Nanobody edits against the Crossiella glycine cleavage system H protein

Target, the H protein: MFVDFQTLRFTRDHTWVRHRGDTLRVGLTDVLTRGLTDLVEVGLPPLGGDVHLLAPCGFLATRTWFGDLFAPMSGLVVERNERLFDDPGLIVRDPYDTGWLFEIRTTGDPLLDTLDGADYLELVSQVP

Starting binder, a nanobody (VHH): QGQLVESGGGLVQPGGSLRLSCADAGDIFSSYPYAWYRQAPGKERELVARISSSGYTSYADFVKGRFTISRDNAKSTLYLQMNSLKPEDTAMYYCARGASGYIFQDFAYWGQGTRVTVSA

A model of the two together, with the target as the first chain:
């Protein structure tokens, strides 16, 4: 998988954010998605709704596991990847492209609490 | 370690209703997603319903329209309202706590279950 980390910002919760003009596209990193074997369902925030930094905004479910989906920043949901309702496996197979989740418009600085690619790679390389 | 405690099961006639409860000891309930599963004798355990910590719900196809999952964070209690019960709903019902954050593991925590019997 080719990933241009220079165009992405990251969170400690293993989400990525990419600028799309005046909106931000959100997805999950492959560090997170490699643990989502047999993903069977995703719940995304409603179009036109608000999401809040670090708050639950949806869910992820496999056949044996389920958990909340968390927003990487606050904003208004302006687009959703509706392919995921029929094919949630895109999140795992192509996390940085067709497996994107939703797009938001924020009024804050989207870089304030995010990491660049170098800092994210350092974070995920720290294994005790 | 917190323990999930199911209650509210019993014997009911077809067409009847039951409300199952699942209490999760501890102060962490509001941070977790939950689910109900069931297992009839000789069958595999199967999903009934799930609810995220943000209130998103989903149901197995066989359950839609008859059962409702809900949560009361102030009481740290998960509920399953079961209406229009059928003999095929006879099973042991279990609640399960999902992951908080992106910690991927099998369901690490199950209750002991509560029995629902719908007499034909």
């Amino acid at each position: 998988m080719f990933v241009d980390f220079q165009t992405l910002r990251f969170t400690r919760d293993h989400t990525w954010v990419r600028h799309r003009g005046d909106t931000l596209r959100v997805g999950l990193t492959d560090v997170l998605t490699r643990g989502l074997t047999d993903l069977v369902e995703v719940g995304l925030p409603p179009l036109g709704g608000d999401v809040h930094l670090l708050a639950p905004c949806g869910f992820l479910a496999t056949r044996t596991w389920f958990g909340d989906l968390f927003a990487p920043m606050s904003g208004l949901v302006v687009e959703r990847n509706e392919r995921l309702f029929d094919d949630p496996g895109l999140i795992v197979r192509d996390p940085y492209d067709t497996g994107w989740l939703f797009e938001i418009r924020t009024t804050g600085d989207p870089l304030l609490d995010t990491l660049d690619g170098a800092d994210y790679l350092e974070l995920v390389s720290q294994v005790p | 370690q917190g323990q999930l405690v199911e209650s509210g099961g019993g014997l009911v006639q077809p067409g009847g209703s039951l409300r199952l409860s699942c209490a999760d000891a501890g102060d962490i309930f509001s941070s977790y997603p939950y689910a109900w599963y069931r297992q009839a004798p000789g069958k595999e355990r199967e999903l009934v319903a799930r609810i995220s910590s943000s209130g998103y719900t989903s149901y197995a196809d066989f359950v839609k329209g008859r059962f409702t999952i809900s949560r009361d964070n102030a009481k740290s209690t998960l509920y399953l309202q079961m209406n229009s019960l059928k003999p095929e709903d006879t099973a042991m019902y279990y609640c399960a706590r999902g992951a908080s954050g992106y910690i991927f593991q099998d369901f690490a925590y199950w209750g002991q279950g509560t029995r629902v019997t719908v007499s034909a």

In the starting model, the binder's CDR3 lay against a largely hydrophobic patch around target L32, L36, W65 and F70. CDR1 rested on target F66 to D68, while CDR2 met target C57, G58 and the acidic E41 and D68. Structures and outcomes alike were computed rather than measured, so read every change in binding as a prediction. Numbering is sequential along each chain, not by an antibody scheme, and all edits were to the binder.

1. Q105L replaced a CDR3 glutamine that only grazed target T64 and W65. The mutant's predicted binding was diminished, and the start remained the running best. The leucine version could not be placed reliably on the target. A mostly exposed position may prefer a polar side chain, but such faint contacts explain little.

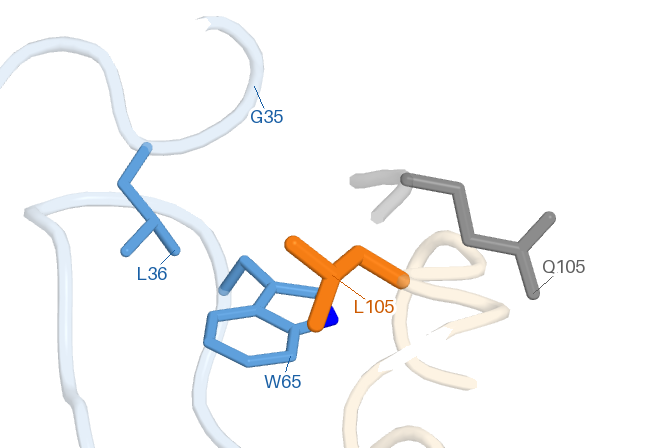
Q105L laid onto the earlier pose near target G35, L36 and W65, with the old side chain gray, the new one orange and target residues blue. Dashes in these pictures mark polar contacts in a single prediction; the text goes by what most predictions agree on, which may be fewer bonds.

2. D106E lengthened a CDR3 acid that brushed target T64. Following this edit, the binder was expected to bind more tightly, and it became the running best. E106 only brushed target W65, while binder Y56 traded packing on target C57 for G43. The charge was unchanged, and these contacts do not clearly account for the gain.

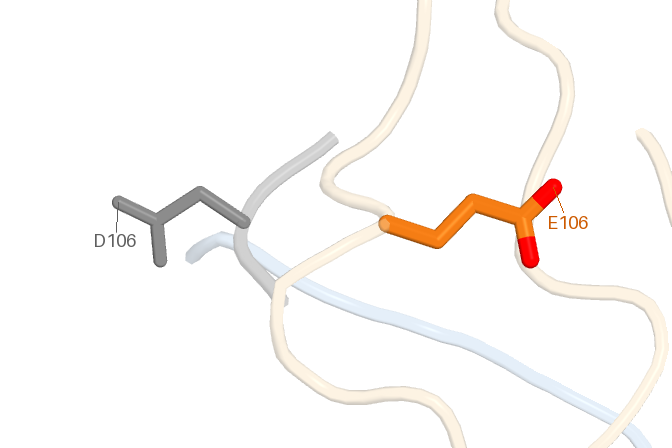
D106E, with the old binder laid onto the new pose and no target residue near enough to draw.

3. R50L changed a CDR2 arginine that formed a salt bridge with target E41 and packed against F59 and A61. According to the prediction, this made the binder worse at holding the target, so arginine stayed. L50 lay against target F59 and F66, binder Y37 also reached F66, and binder E44 paired with target R63. Those additions apparently did not make up for the arginine's reach and charge.

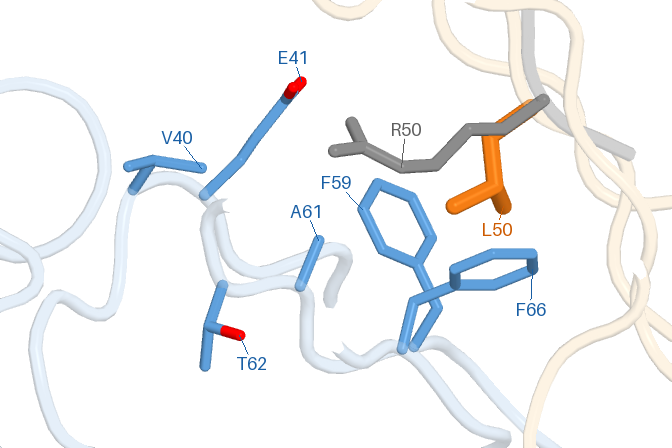
R50L among target V40, E41, F59, A61, T62 and F66.

4. R97N and F107S together changed two CDR3 residues that lightly touched target F66 and T64, respectively. With both in place, modelled binding was far worse, and neither was kept. No dependable pose emerged. The two large side chains may have supported the loop's shape, though their effects cannot be separated.

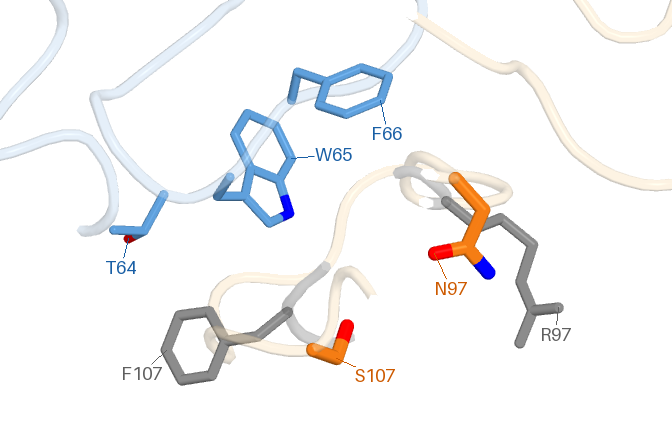
R97N and F107S beside target T64, W65 and F66.

5. A108L enlarged a CDR3 alanine that sat against target F66. The mutant's predicted binding was enhanced, and L108 joined E106 in the running best. The leucine had no consistent target contact, but the binder shifted. Its R50 gained hydrogen bonds to the backbone of target T62 and W65, and its S52 met target F66 as its P33 and A35 lost their packing there. The benefit may therefore have been indirect, through how the binder was seated.

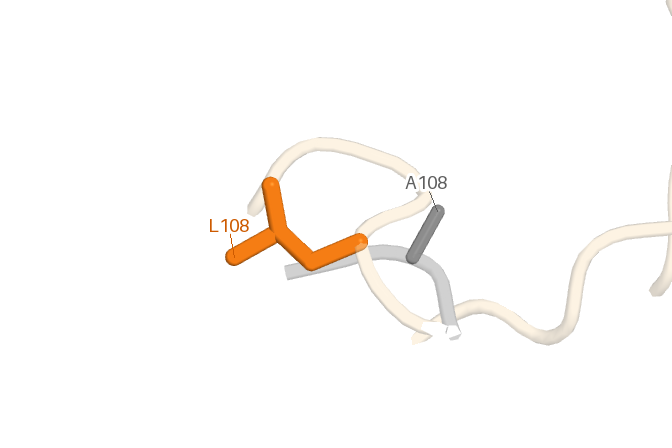
A108L, with the old binder laid onto the new pose and no target residue within drawing range.

6. S53N altered a CDR2 serine that hydrogen-bonded to target D68. Following the edit, the binder was predicted to bind far less tightly, so serine stayed. The mutant's placement was too uncertain to read contacts from. A short hydroxyl probably suited the distance to that carboxylate better than a longer amide.

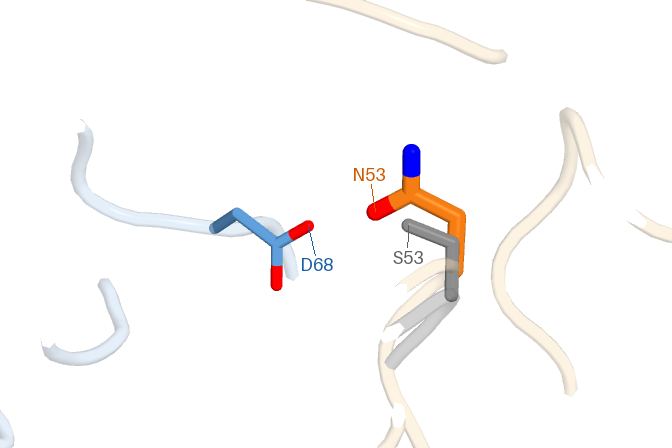
S53N next to target D68.

7. F104L changed the CDR3 phenylalanine nestled against target L32, G35, L36 and W65. According to the prediction, the binder became far worse at holding the target, and the edit was dropped. L104 kept the other contacts but lost target L32, and binder R50 lost its hydrogen bonds to the target backbone. Leucine is hydrophobic too, but likely covered this patch less fully than a flat ring.

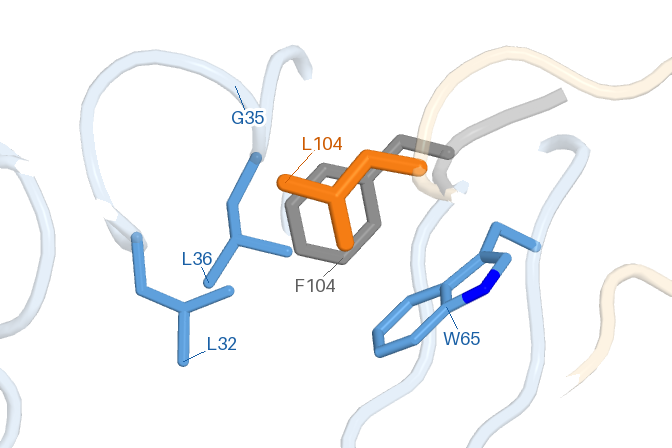
F104L against target L32, G35, L36 and W65.

8. S52A and Y56D came together in CDR2. The serine had touched target F66 and hydrogen-bonded to D68, while the tyrosine had covered target C57 to F59 and bonded to the G58 backbone. With the pair in place, computed binding was far worse, and both were discarded. The pose moved, and both new side chains only skimmed the target. Losing a hydroxyl, losing the ring or adding an acid near an acidic surface could each have contributed.

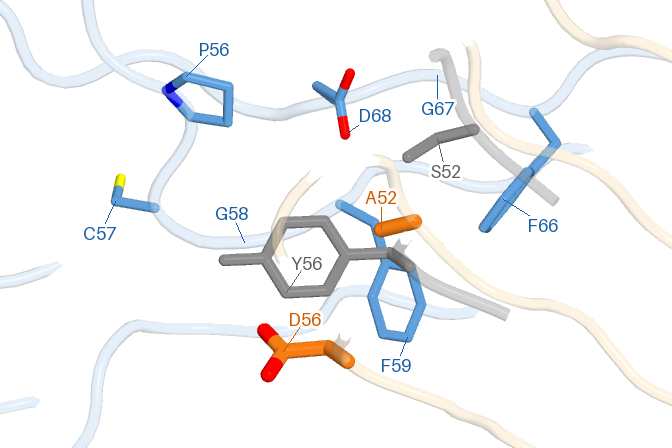
S52A and Y56D with target P56 to F59 and F66 to D68.

9. P33V replaced a CDR1 proline that by then made only glancing contact with target F66. The mutant's predicted binding was greatly diminished, and proline stayed. Modelling gave no trustworthy arrangement of the complex. So light a contact does not explain the loss, but proline's restricted backbone may have held the loop in shape.

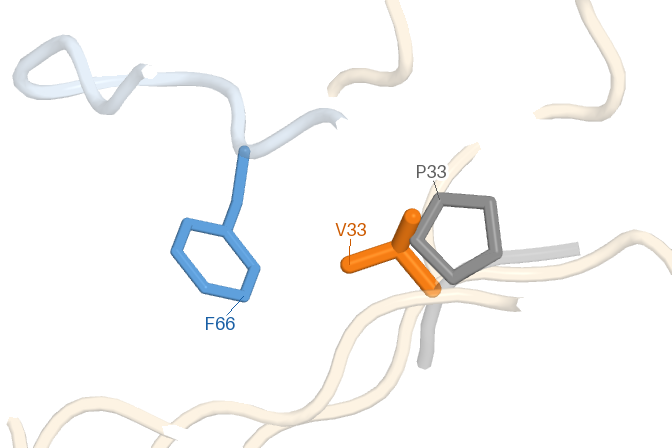
P33V beside target F66.

10. S54Y and E106N changed a CDR2 serine that touched target P56 and hydrogen-bonded to D68, and a CDR3 glutamate then resting on target T64. Following these edits, the binder was expected to bind far less tightly, and neither was carried forward. In a shifted pose, Y54 covered target P56 to G58 and bonded to the G58 backbone, while N106 grazed target W65. The lost bonds to D68, the added bulk or the missing charge might each have been responsible.

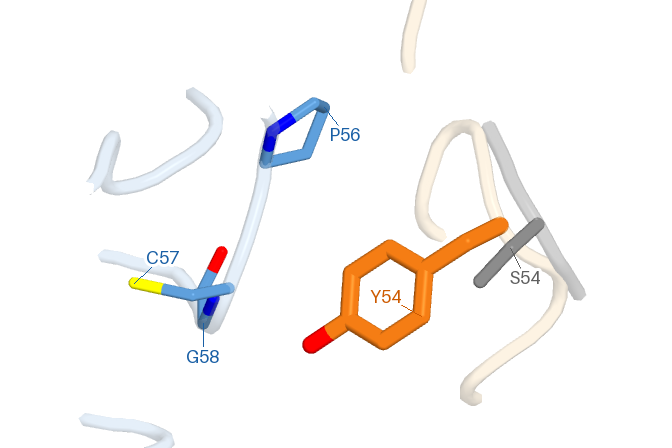
S54Y near target P56, C57 and G58, with the old binder laid onto the new pose.

11. I103L swapped isomers at a CDR3 position whose backbone hydrogen-bonded to target W65. The prediction made this binder far worse at holding the target, so isoleucine stayed. L103 packed against target L32, L36 and W65, but the backbone bond disappeared and the pose changed. Isoleucine's beta branching may have favored the extended backbone that the bond required, which extra packing apparently could not replace.

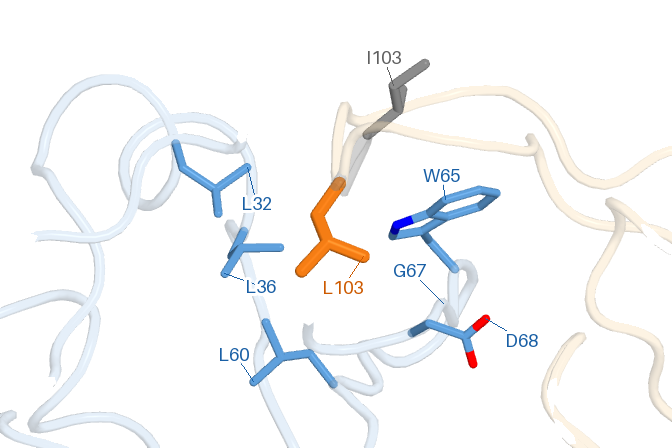
I103L near target L32, L36, L60 and W65, with the old binder laid onto the new pose.

12. Y102W enlarged a CDR3 tyrosine that leaned on target L32 and W65 and hydrogen-bonded to the D68 backbone. With tryptophan in place, modelled binding was far worse, and the running best was unchanged. W102 contacted target D13, L32, L60, L69 and F70 and bonded to the D13 backbone. These reasonable-looking contacts do not explain the result, though the larger ring may have strained the loop.

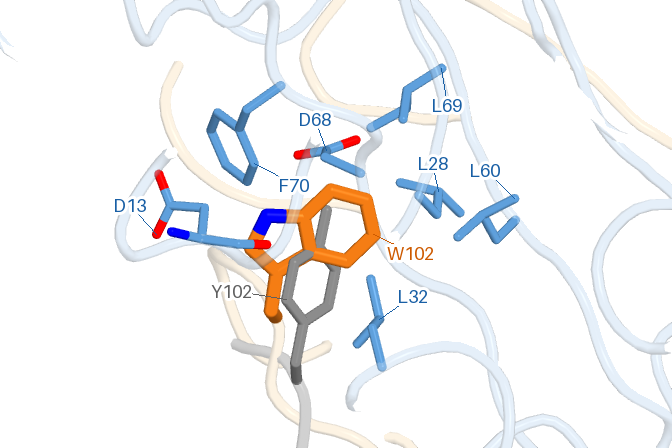
Y102W among target D13, L28, L32, L60 and D68 to F70.

13. R50M changed the CDR2 arginine, which at this stage bonded to the backbone of target T62 and W65 and lay against F66. The mutant's predicted binding was sharply diminished, and arginine was retained. M50 packed against target F59, A61 and F66 in a shifted pose, and binder S52 and S54 lost hydrogen bonds to target D68. As with leucine, hydrophobic contact seemed a poor substitute for a charged hydrogen-bond donor.

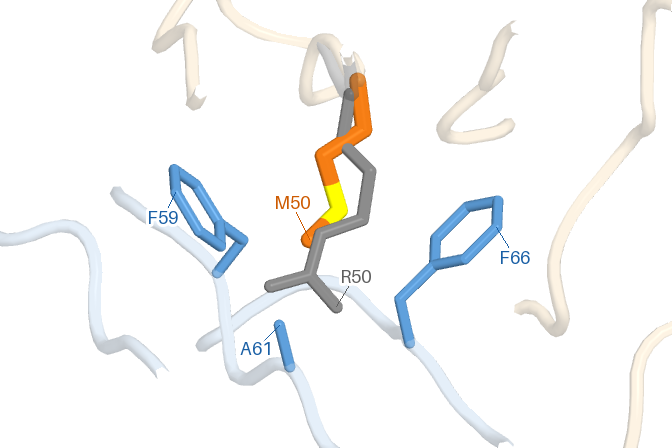
R50M near target F59, A61 and F66, with the old binder laid onto the new pose.

14. F104W enlarged the CDR3 ring that rested on target L32, G35, L36 and W65. Following this edit, the binder was predicted to bind far less tightly, and phenylalanine stayed. No reliable binding geometry was found. Taken with F104L, this suggested a size-selective patch, with leucine too small and tryptophan too bulky.

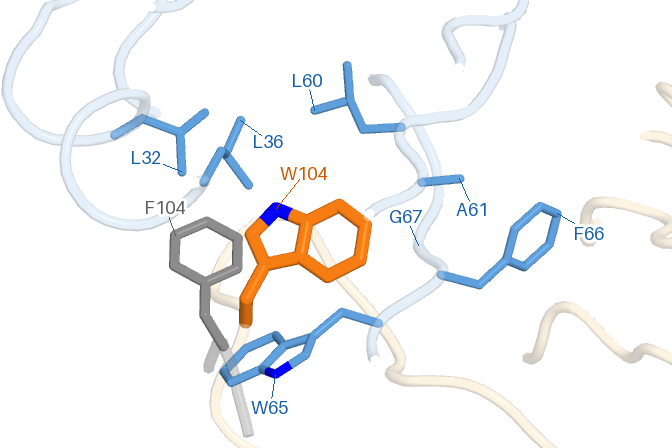
F104W with target L32, L36, L60, A61 and W65 to G67.

15. S54G and Q105T changed the CDR2 serine that met target P56 and bonded to D68, and the CDR3 glutamine that skimmed target T64 and W65. According to the prediction, the pair made the binder better at holding the target, and it became the running best. G54 only grazed target P56 and D68, and T105 had no persistent contact. As the pose shifted, binder P33 returned to target F66 and G67, and binder R50 exchanged its bonds to the target backbone for the E41 salt bridge. Glycine's flexibility or threonine's branching may have helped the loops settle, but neither edit was tested alone.

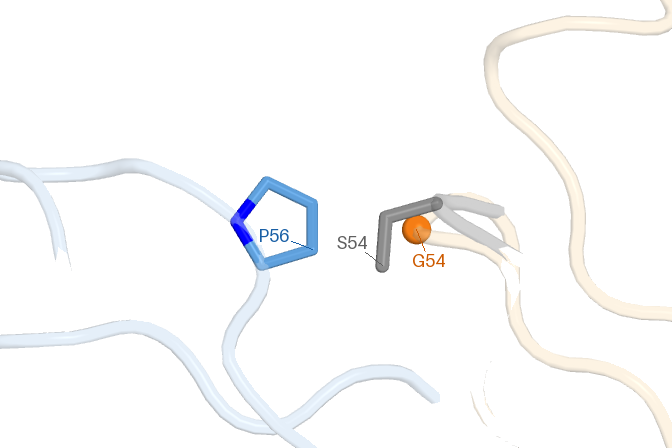
S54G beside target P56, with the old binder laid onto the new pose.

The overall best carried S54G, Q105T, D106E and A108L. Its predicted binding was far better than the start's, and its interface was modelled with moderate confidence.

Final binder: QGQLVESGGGLVQPGGSLRLSCADAGDIFSSYPYAWYRQAPGKERELVARISSGGYTSYADFVKGRFTISRDNAKSTLYLQMNSLKPEDTAMYYCARGASGYIFTEFLYWGQGTRVTVSA

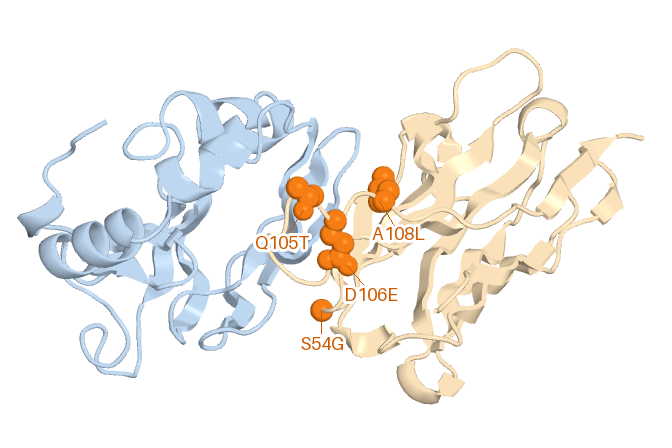
The final complex, with the target pale blue, the binder pale orange and the side chains that differ from the start as orange spheres.

For this target, the predictions favored closely fitted CDR3 aromatics: Y102 against target D13, L32 and F70, and F104 against target L32, G35, L36 and W65. In the final model, binder A99, I103 and L108 also made backbone hydrogen bonds to target F66, W65 and T64, respectively. Isoleucine was preferred to leucine at binder position 103, leucine to alanine at 108, and glutamate to aspartate at 106.

Elsewhere on the binder, the predictions favored a long, positive R50 near target E41, a small hydroxyl at S53 for target D68, and a rigid P33 over target F66 and G67. Support for an aromatic Y56, a small residue at 54 and threonine at 105 was less direct, because it came from paired edits. The changes to avoid were hydrophobic replacements for R50, resized side chains at 102 or 104, and even conservative-looking swaps at 33, 53 and 103.